A tryptophan lies on a strand of the ribosomal silencing factor RsfS from Gammaproteobacteria, in a site that mixes hydrophobic side chains with charged ones. A 90-residue minibinder meets this surface with its second and third helices. The structures described here are computed, as is every effect on binding, and none has been measured.

Target sequence: MQSKTLREFIIDKLDDLKGDAIVAIDVQGKSDITDCMILCTGTSTRHVSALADNLIQESRLAGIRALGTEGQKLSDWVVIDFGEVIVHVMQEESRRVYELEALWSE

Starting binder sequence: SKEKEFRKILLENLEEYARAEAFSEFLEFMKELAKELLKEFIREASKIIGEKEAKKEARKLALSFIDIIFDIFLEFVLLRREVRAEEENN

Each candidate is made from the current lead, the best design up to that point, and compared with it. Mutations are always in the binder.

## Candidate 1: I66E

In the starting design, I66 on helix 3 rests against the target's L100. Glutamate here is predicted to improve binding, and this candidate becomes the current lead. E66 only grazes the target's R96, while binder L74 shifts from target I33 to M37. A polar side chain may suit the neighborhood of R96 better, though so light a contact is thin evidence.

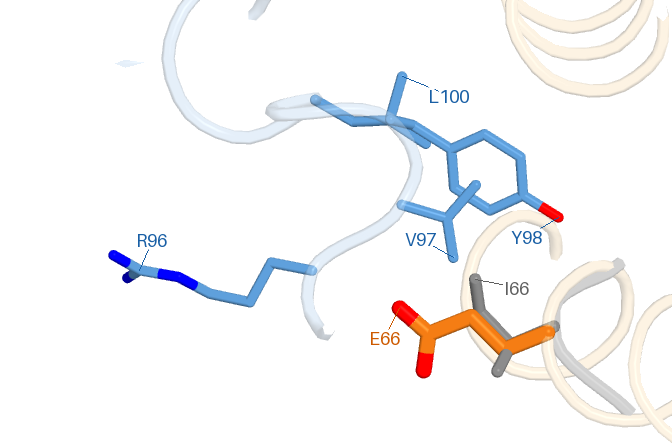
I66E near target R96, V97 and L100, with the old side chain gray, the new one orange and target residues blue. The close-ups each come from a single predicted structure, whose polar contacts are dashed; only those that persist from model to model count as bonds in the text.

## Candidate 2: S24E

S24, on helix 2, touches the target's L74. The candidate ranks better, and E24 is carried forward. Glutamate keeps that contact, reaches target G71 and K73, and hydrogen-bonds to the K73 backbone. Its extra length probably lets it engage more of this loop than serine can.

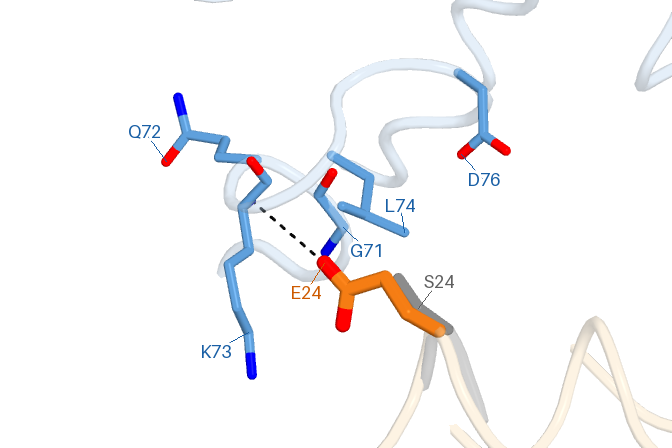
S24E beside target G71, K73 and L74.

## Candidate 3: F70R+L78E

On helix 3, F70 nestles among target L39, H88, M90 and the site's strand tryptophan, W77, while L78 leans on target I33. The double mutant is expected to be a weaker binder and is set aside. R70 trades the ring's partners for target M37, whereas E78 still touches I33. Losing an aromatic ring from a largely hydrophobic patch is the likely cost, but the two mutations are not tested separately.

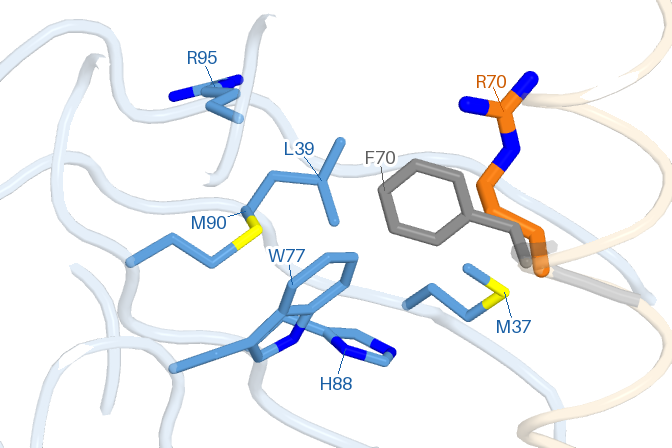
F70R among target M37, L39, W77, H88 and M90.

## Candidate 4: E66F

In the current lead, E66 lies against the target's V97. Phenylalanine is predicted to impair binding, so glutamate stays. The ring contacts target W77, S94 and R95 instead of V97. These new contacts apparently do not make up for removing a polar group from this part of the interface.

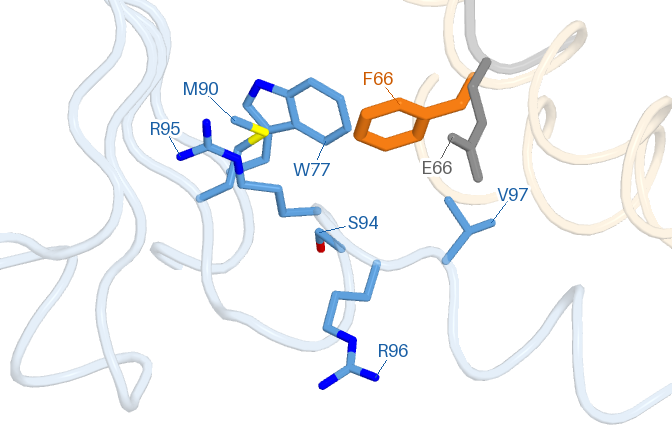
E66F with target W77, S94, R95 and V97.

## Candidate 5: E66R

This mutation reverses the charge of the same glutamate beside target V97. It ranks worse and is dropped. Arginine reaches to the target's Y98 and E99. It may be too long to settle by V97, and its positive charge may be unwelcome near target R96.

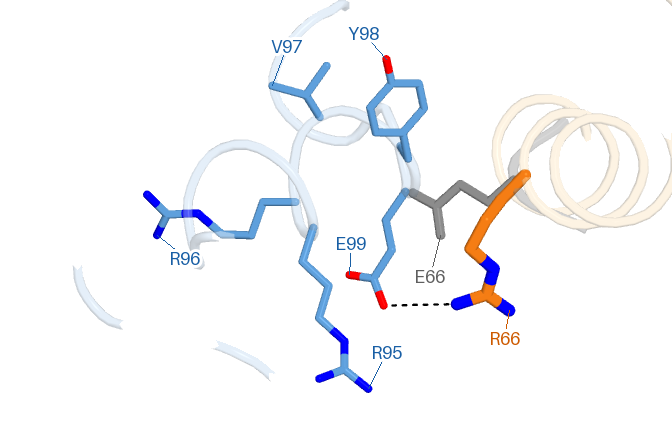
E66R with target R96, V97, Y98 and E99.

## Candidate 6: K39M+R80E

K39 on helix 2 contacts the target's L103, and R80 on helix 3 forms a salt bridge with the target's E70. The pair is predicted to be very harmful, and neither mutation is kept. The binder can no longer be placed reliably, so its new contacts are unknown. Turning an attraction to E70 into a repulsion is a plausible cause, although K39M may contribute.

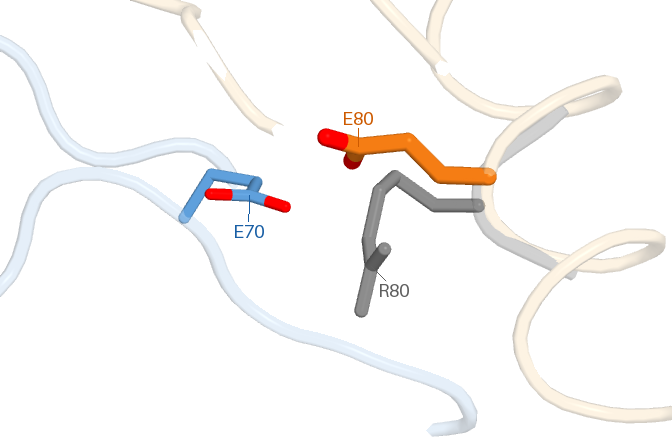
R80E and target E70.

## Candidate 7: R81E+R84Q

On helix 3, R81 forms a salt bridge with target D81 and hydrogen-bonds to the backbone of target I33 and G83. R84 pairs with the target's E70. This candidate ranks far worse, leaving the current lead in place. No trustworthy arrangement of the complex emerges. The acidic patch probably needs positive partners, and these mutations remove them while adding a negative charge; which matters more is unresolved.

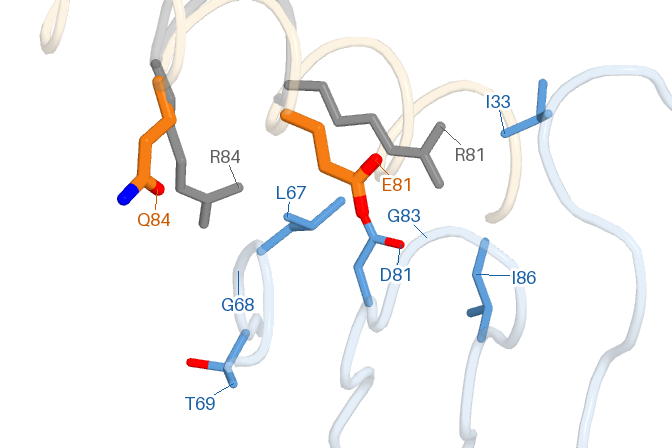
R81E+R84Q laid onto the earlier design's pose, near target I33, T69, D81 and G83.

## Candidate 8: F73V

The binder's F73, on helix 3, presses against target W77 and H88. Valine is predicted to be helpful and joins the current lead. It retains the W77 contact, and binder L74 now reaches the target's I86. A smaller hydrophobic side chain may let the helix sit more comfortably against the strands.

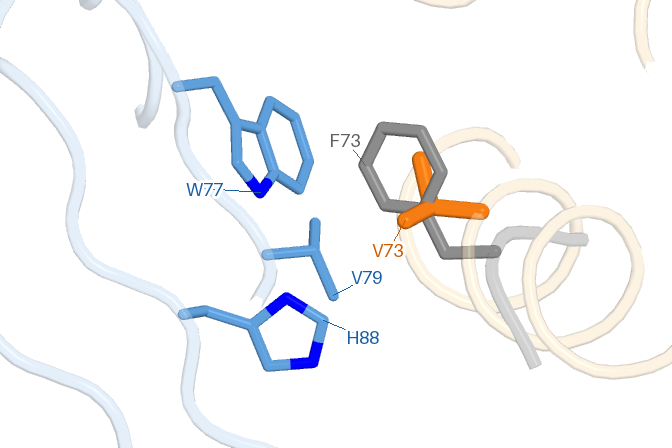
F73V facing target W77, V79 and H88.

## Candidate 9: E21G+L78K

E21, in a binder loop, only brushes the target's K73, and L78 rests on target I33. The result is expected to be a stronger binder, and both mutations are carried forward. G21 makes a faint contact with target E70. K78 keeps I33 and adds a salt bridge to target D32, showing how lysine can offer both a hydrocarbon stem and a charged tip. Either that pairing or a more flexible loop could explain the gain.

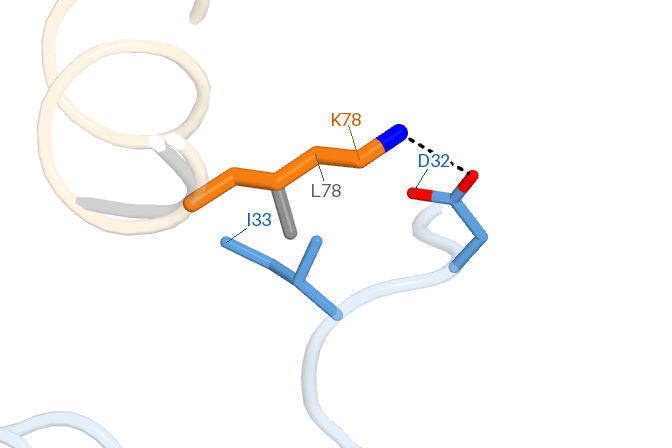
L78K next to target D32 and I33.

## Candidate 10: A62H+V77Y

On helix 3, A62 is just within reach of target V97, and V77 fits against target D81 and I86. Together the mutations are predicted to impair binding severely, and they are discarded. The modelled placement is too uncertain to read contacts from. Both put a ring where a small side chain was, so crowding at either position is possible.

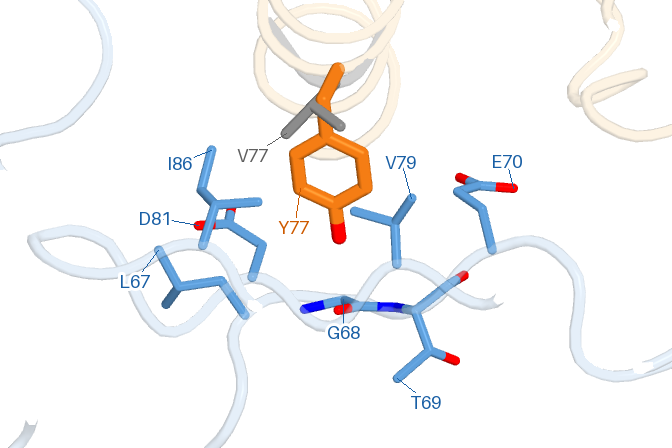
V77Y with target E70, V79, D81 and I86.

## Candidate 11: E66Q+V77Y

E66 now contacts target R96 and V97 and hydrogen-bonds to the V97 backbone, while V77 sits against target D81 and I86. This combination ranks far worse and is not kept. It too lacks a dependable bound structure. Suspicion falls on the tyrosine shared with candidate 10, whose rigid ring may not fit against the target's strands.

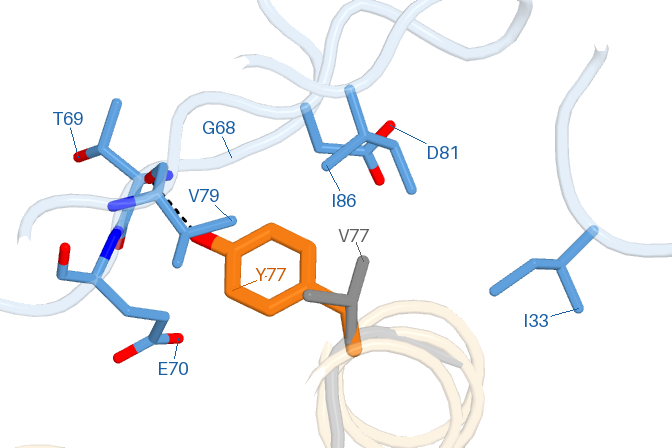
V77Y with target I33, V79, D81 and I86.

## Candidate 12: E24R

E24 lies along target G71, K73 and L74, with its hydrogen bond to the K73 backbone. Arginine is predicted to be harmful, so E24 remains. R24 merely skims the target from Q72 to S75, the hydrogen bond disappears, and binder F23 loses touch with G71. The loop seems to prefer a hydrogen-bond acceptor, and K73 may repel another positive charge.

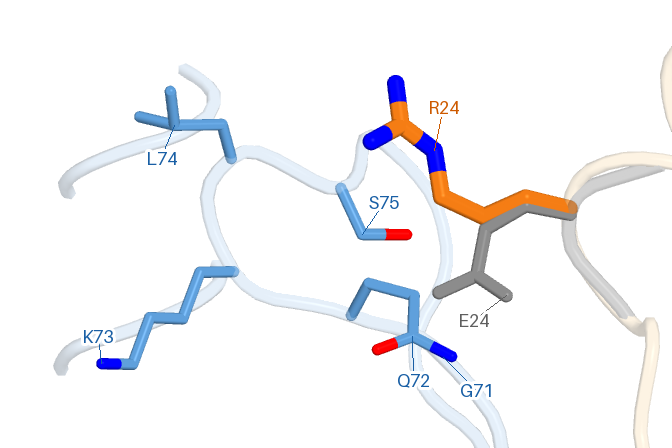
E24R alongside target Q72, K73, L74 and S75.

## Candidate 13: E66Q

Here glutamine alone replaces E66, the partner of target R96 and V97. The mutation is predicted to be harmless but no help, and the current lead keeps glutamate. Q66 has only glancing contacts with target R95 and V97, so neither the negative charge nor the backbone hydrogen bond appears essential. This result also points to V77Y as the main liability in candidate 11.

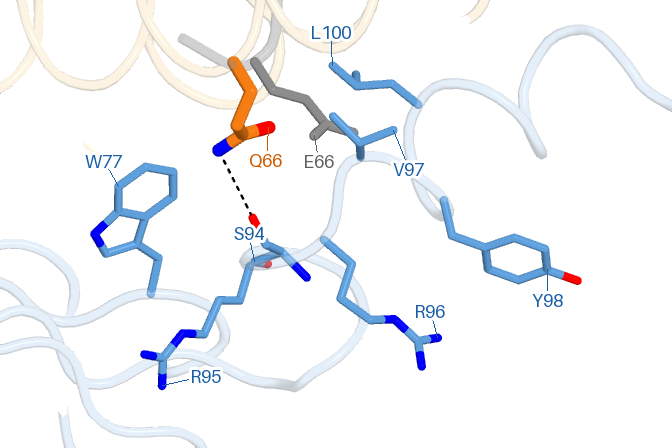
E66Q near target R95, R96 and V97.

## Candidate 14: R80H

R80 lies against the target's E70 and forms a salt bridge with it. The histidine variant is expected to be a weaker binder and is left behind. H80 still touches E70, but with a hydrogen bond in place of the salt bridge. Binder V73 loses target W77, and binder R81 gains target L67 while losing its bond to G83. A shorter, mostly neutral side chain is probably a poor substitute for a positive charge, which agrees with candidate 6.

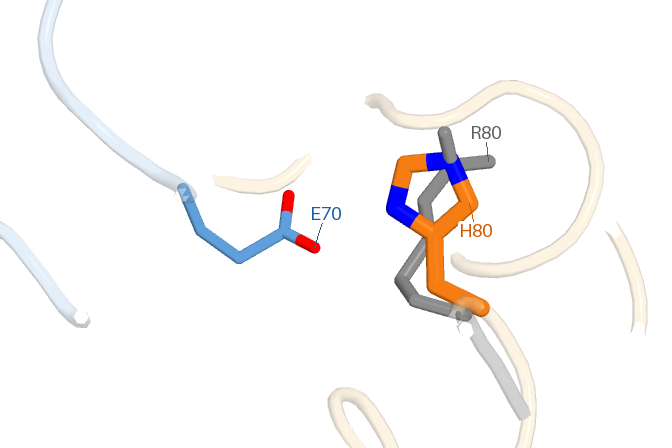
R80H opposite target E70.

## Candidate 15: K31N

K31, on helix 2, makes light contact with target S94 and L100. With asparagine the design ranks about the same, and the mutation is not adopted. N31 is just as loosely associated with target R96 and E99, which suggests that little is gained or lost in the exchange.

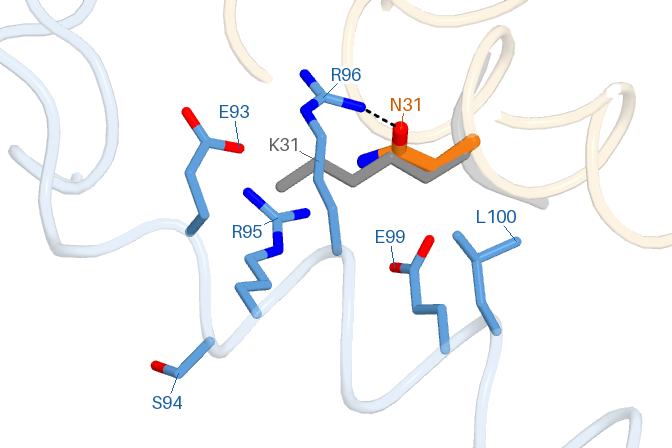
K31N near target S94, R96, E99 and L100.

## Candidate 16: A34I

A34, also on helix 2, has no consistent partner on the target. Isoleucine leaves predicted binding essentially unchanged, so alanine stays. The larger side chain just reaches target L100, presumably too lightly for its added hydrophobic surface to matter.

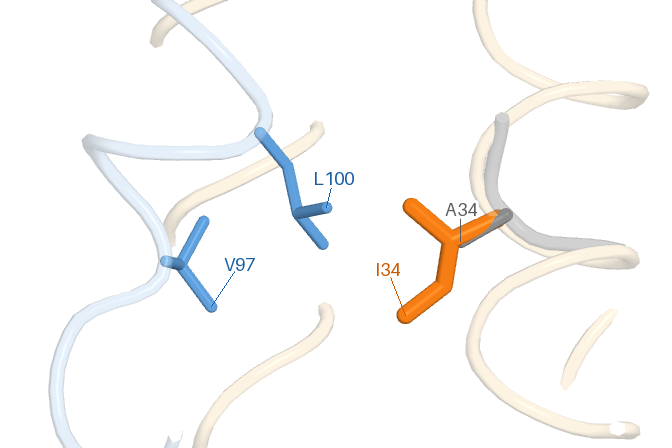
A34I with target V97 and L100.

## Candidate 17: E28Q+V77M

E28 on helix 2 makes no lasting target contact, and V77 contacts target D81 and I86. The pair is predicted to improve binding and becomes the current lead. Q28 also has no regular partner, while M77 lies against target E70 and V79. Binder V73 moves from target W77 to V79 and H88, and binder E75 picks up target I33. Flexible methionine may fit where tyrosine cannot, though a contribution from neutralizing E28 cannot be excluded.

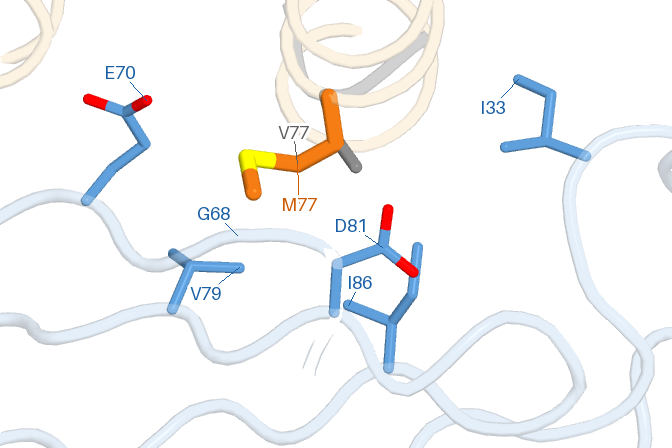
V77M among target E70, V79, D81 and I86.

## Candidate 18: K78Q

In the current lead, K78 touches target I33 but no longer shows the salt bridge to D32. Glutamine ranks about level with it, and lysine is retained. Q78 preserves the I33 contact, suggesting that a positive charge is dispensable here.

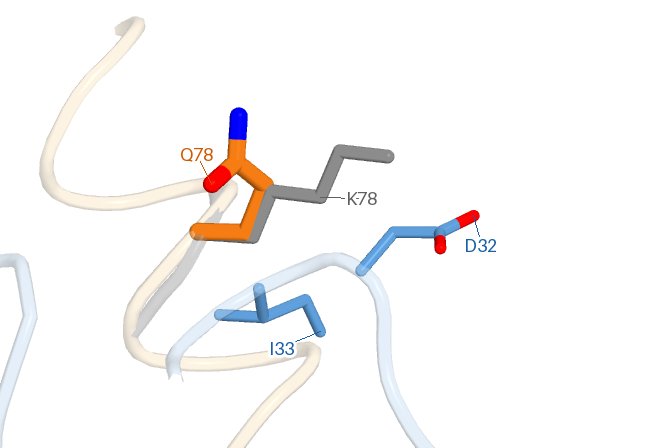
K78Q beside target D32 and I33.

## The best design and what the site favors

Candidate 17 is the best overall, carrying E21G+S24E+E28Q+I66E+F73V+V77M+L78K. It ranks far better than the start, and its interface is predicted with confidence.

Final binder sequence: SKEKEFRKILLENLEEYARAGAFEEFLQFMKELAKELLKEFIREASKIIGEKEAKKEARKLALSFEDIIFDIVLEFMKLRREVRAEEENN

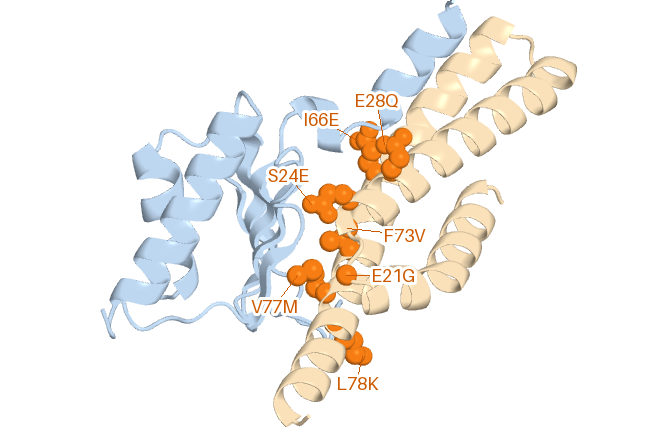
The whole final complex, with the target pale blue, the binder pale orange and side chains that differ from the start as orange spheres.

The predictions favor a hydrophobic center over the target's strands. Binder F23, L27, I69 and F70 gather around target W77, with F70 also reaching L39, H88 and M90, while binder L74 covers target M37 and I86. Fit seems to matter more than bulk: valine is preferred to phenylalanine at binder position 73, and position 77 accommodates valine or methionine.

Around that center, they favor matched polar groups. Binder arginines 80, 81 and 84 meet the target's acidic E70 and D81. Glutamate at binder position 24 engages the backbone of target K73, and a medium-sized polar residue at 66, glutamate or glutamine, suits the area around target V97. Binder position 78 can cover target I33 with lysine or glutamine, and positions 31 and 34 tolerate the mutations tried.

The predictions argue against arginine at binder position 24 or 66, phenylalanine at 66, tyrosine at 77 and histidine at 80. On the less direct evidence of paired mutations, they also discourage putting a charge in place of F70 or an acid at 80 or 81.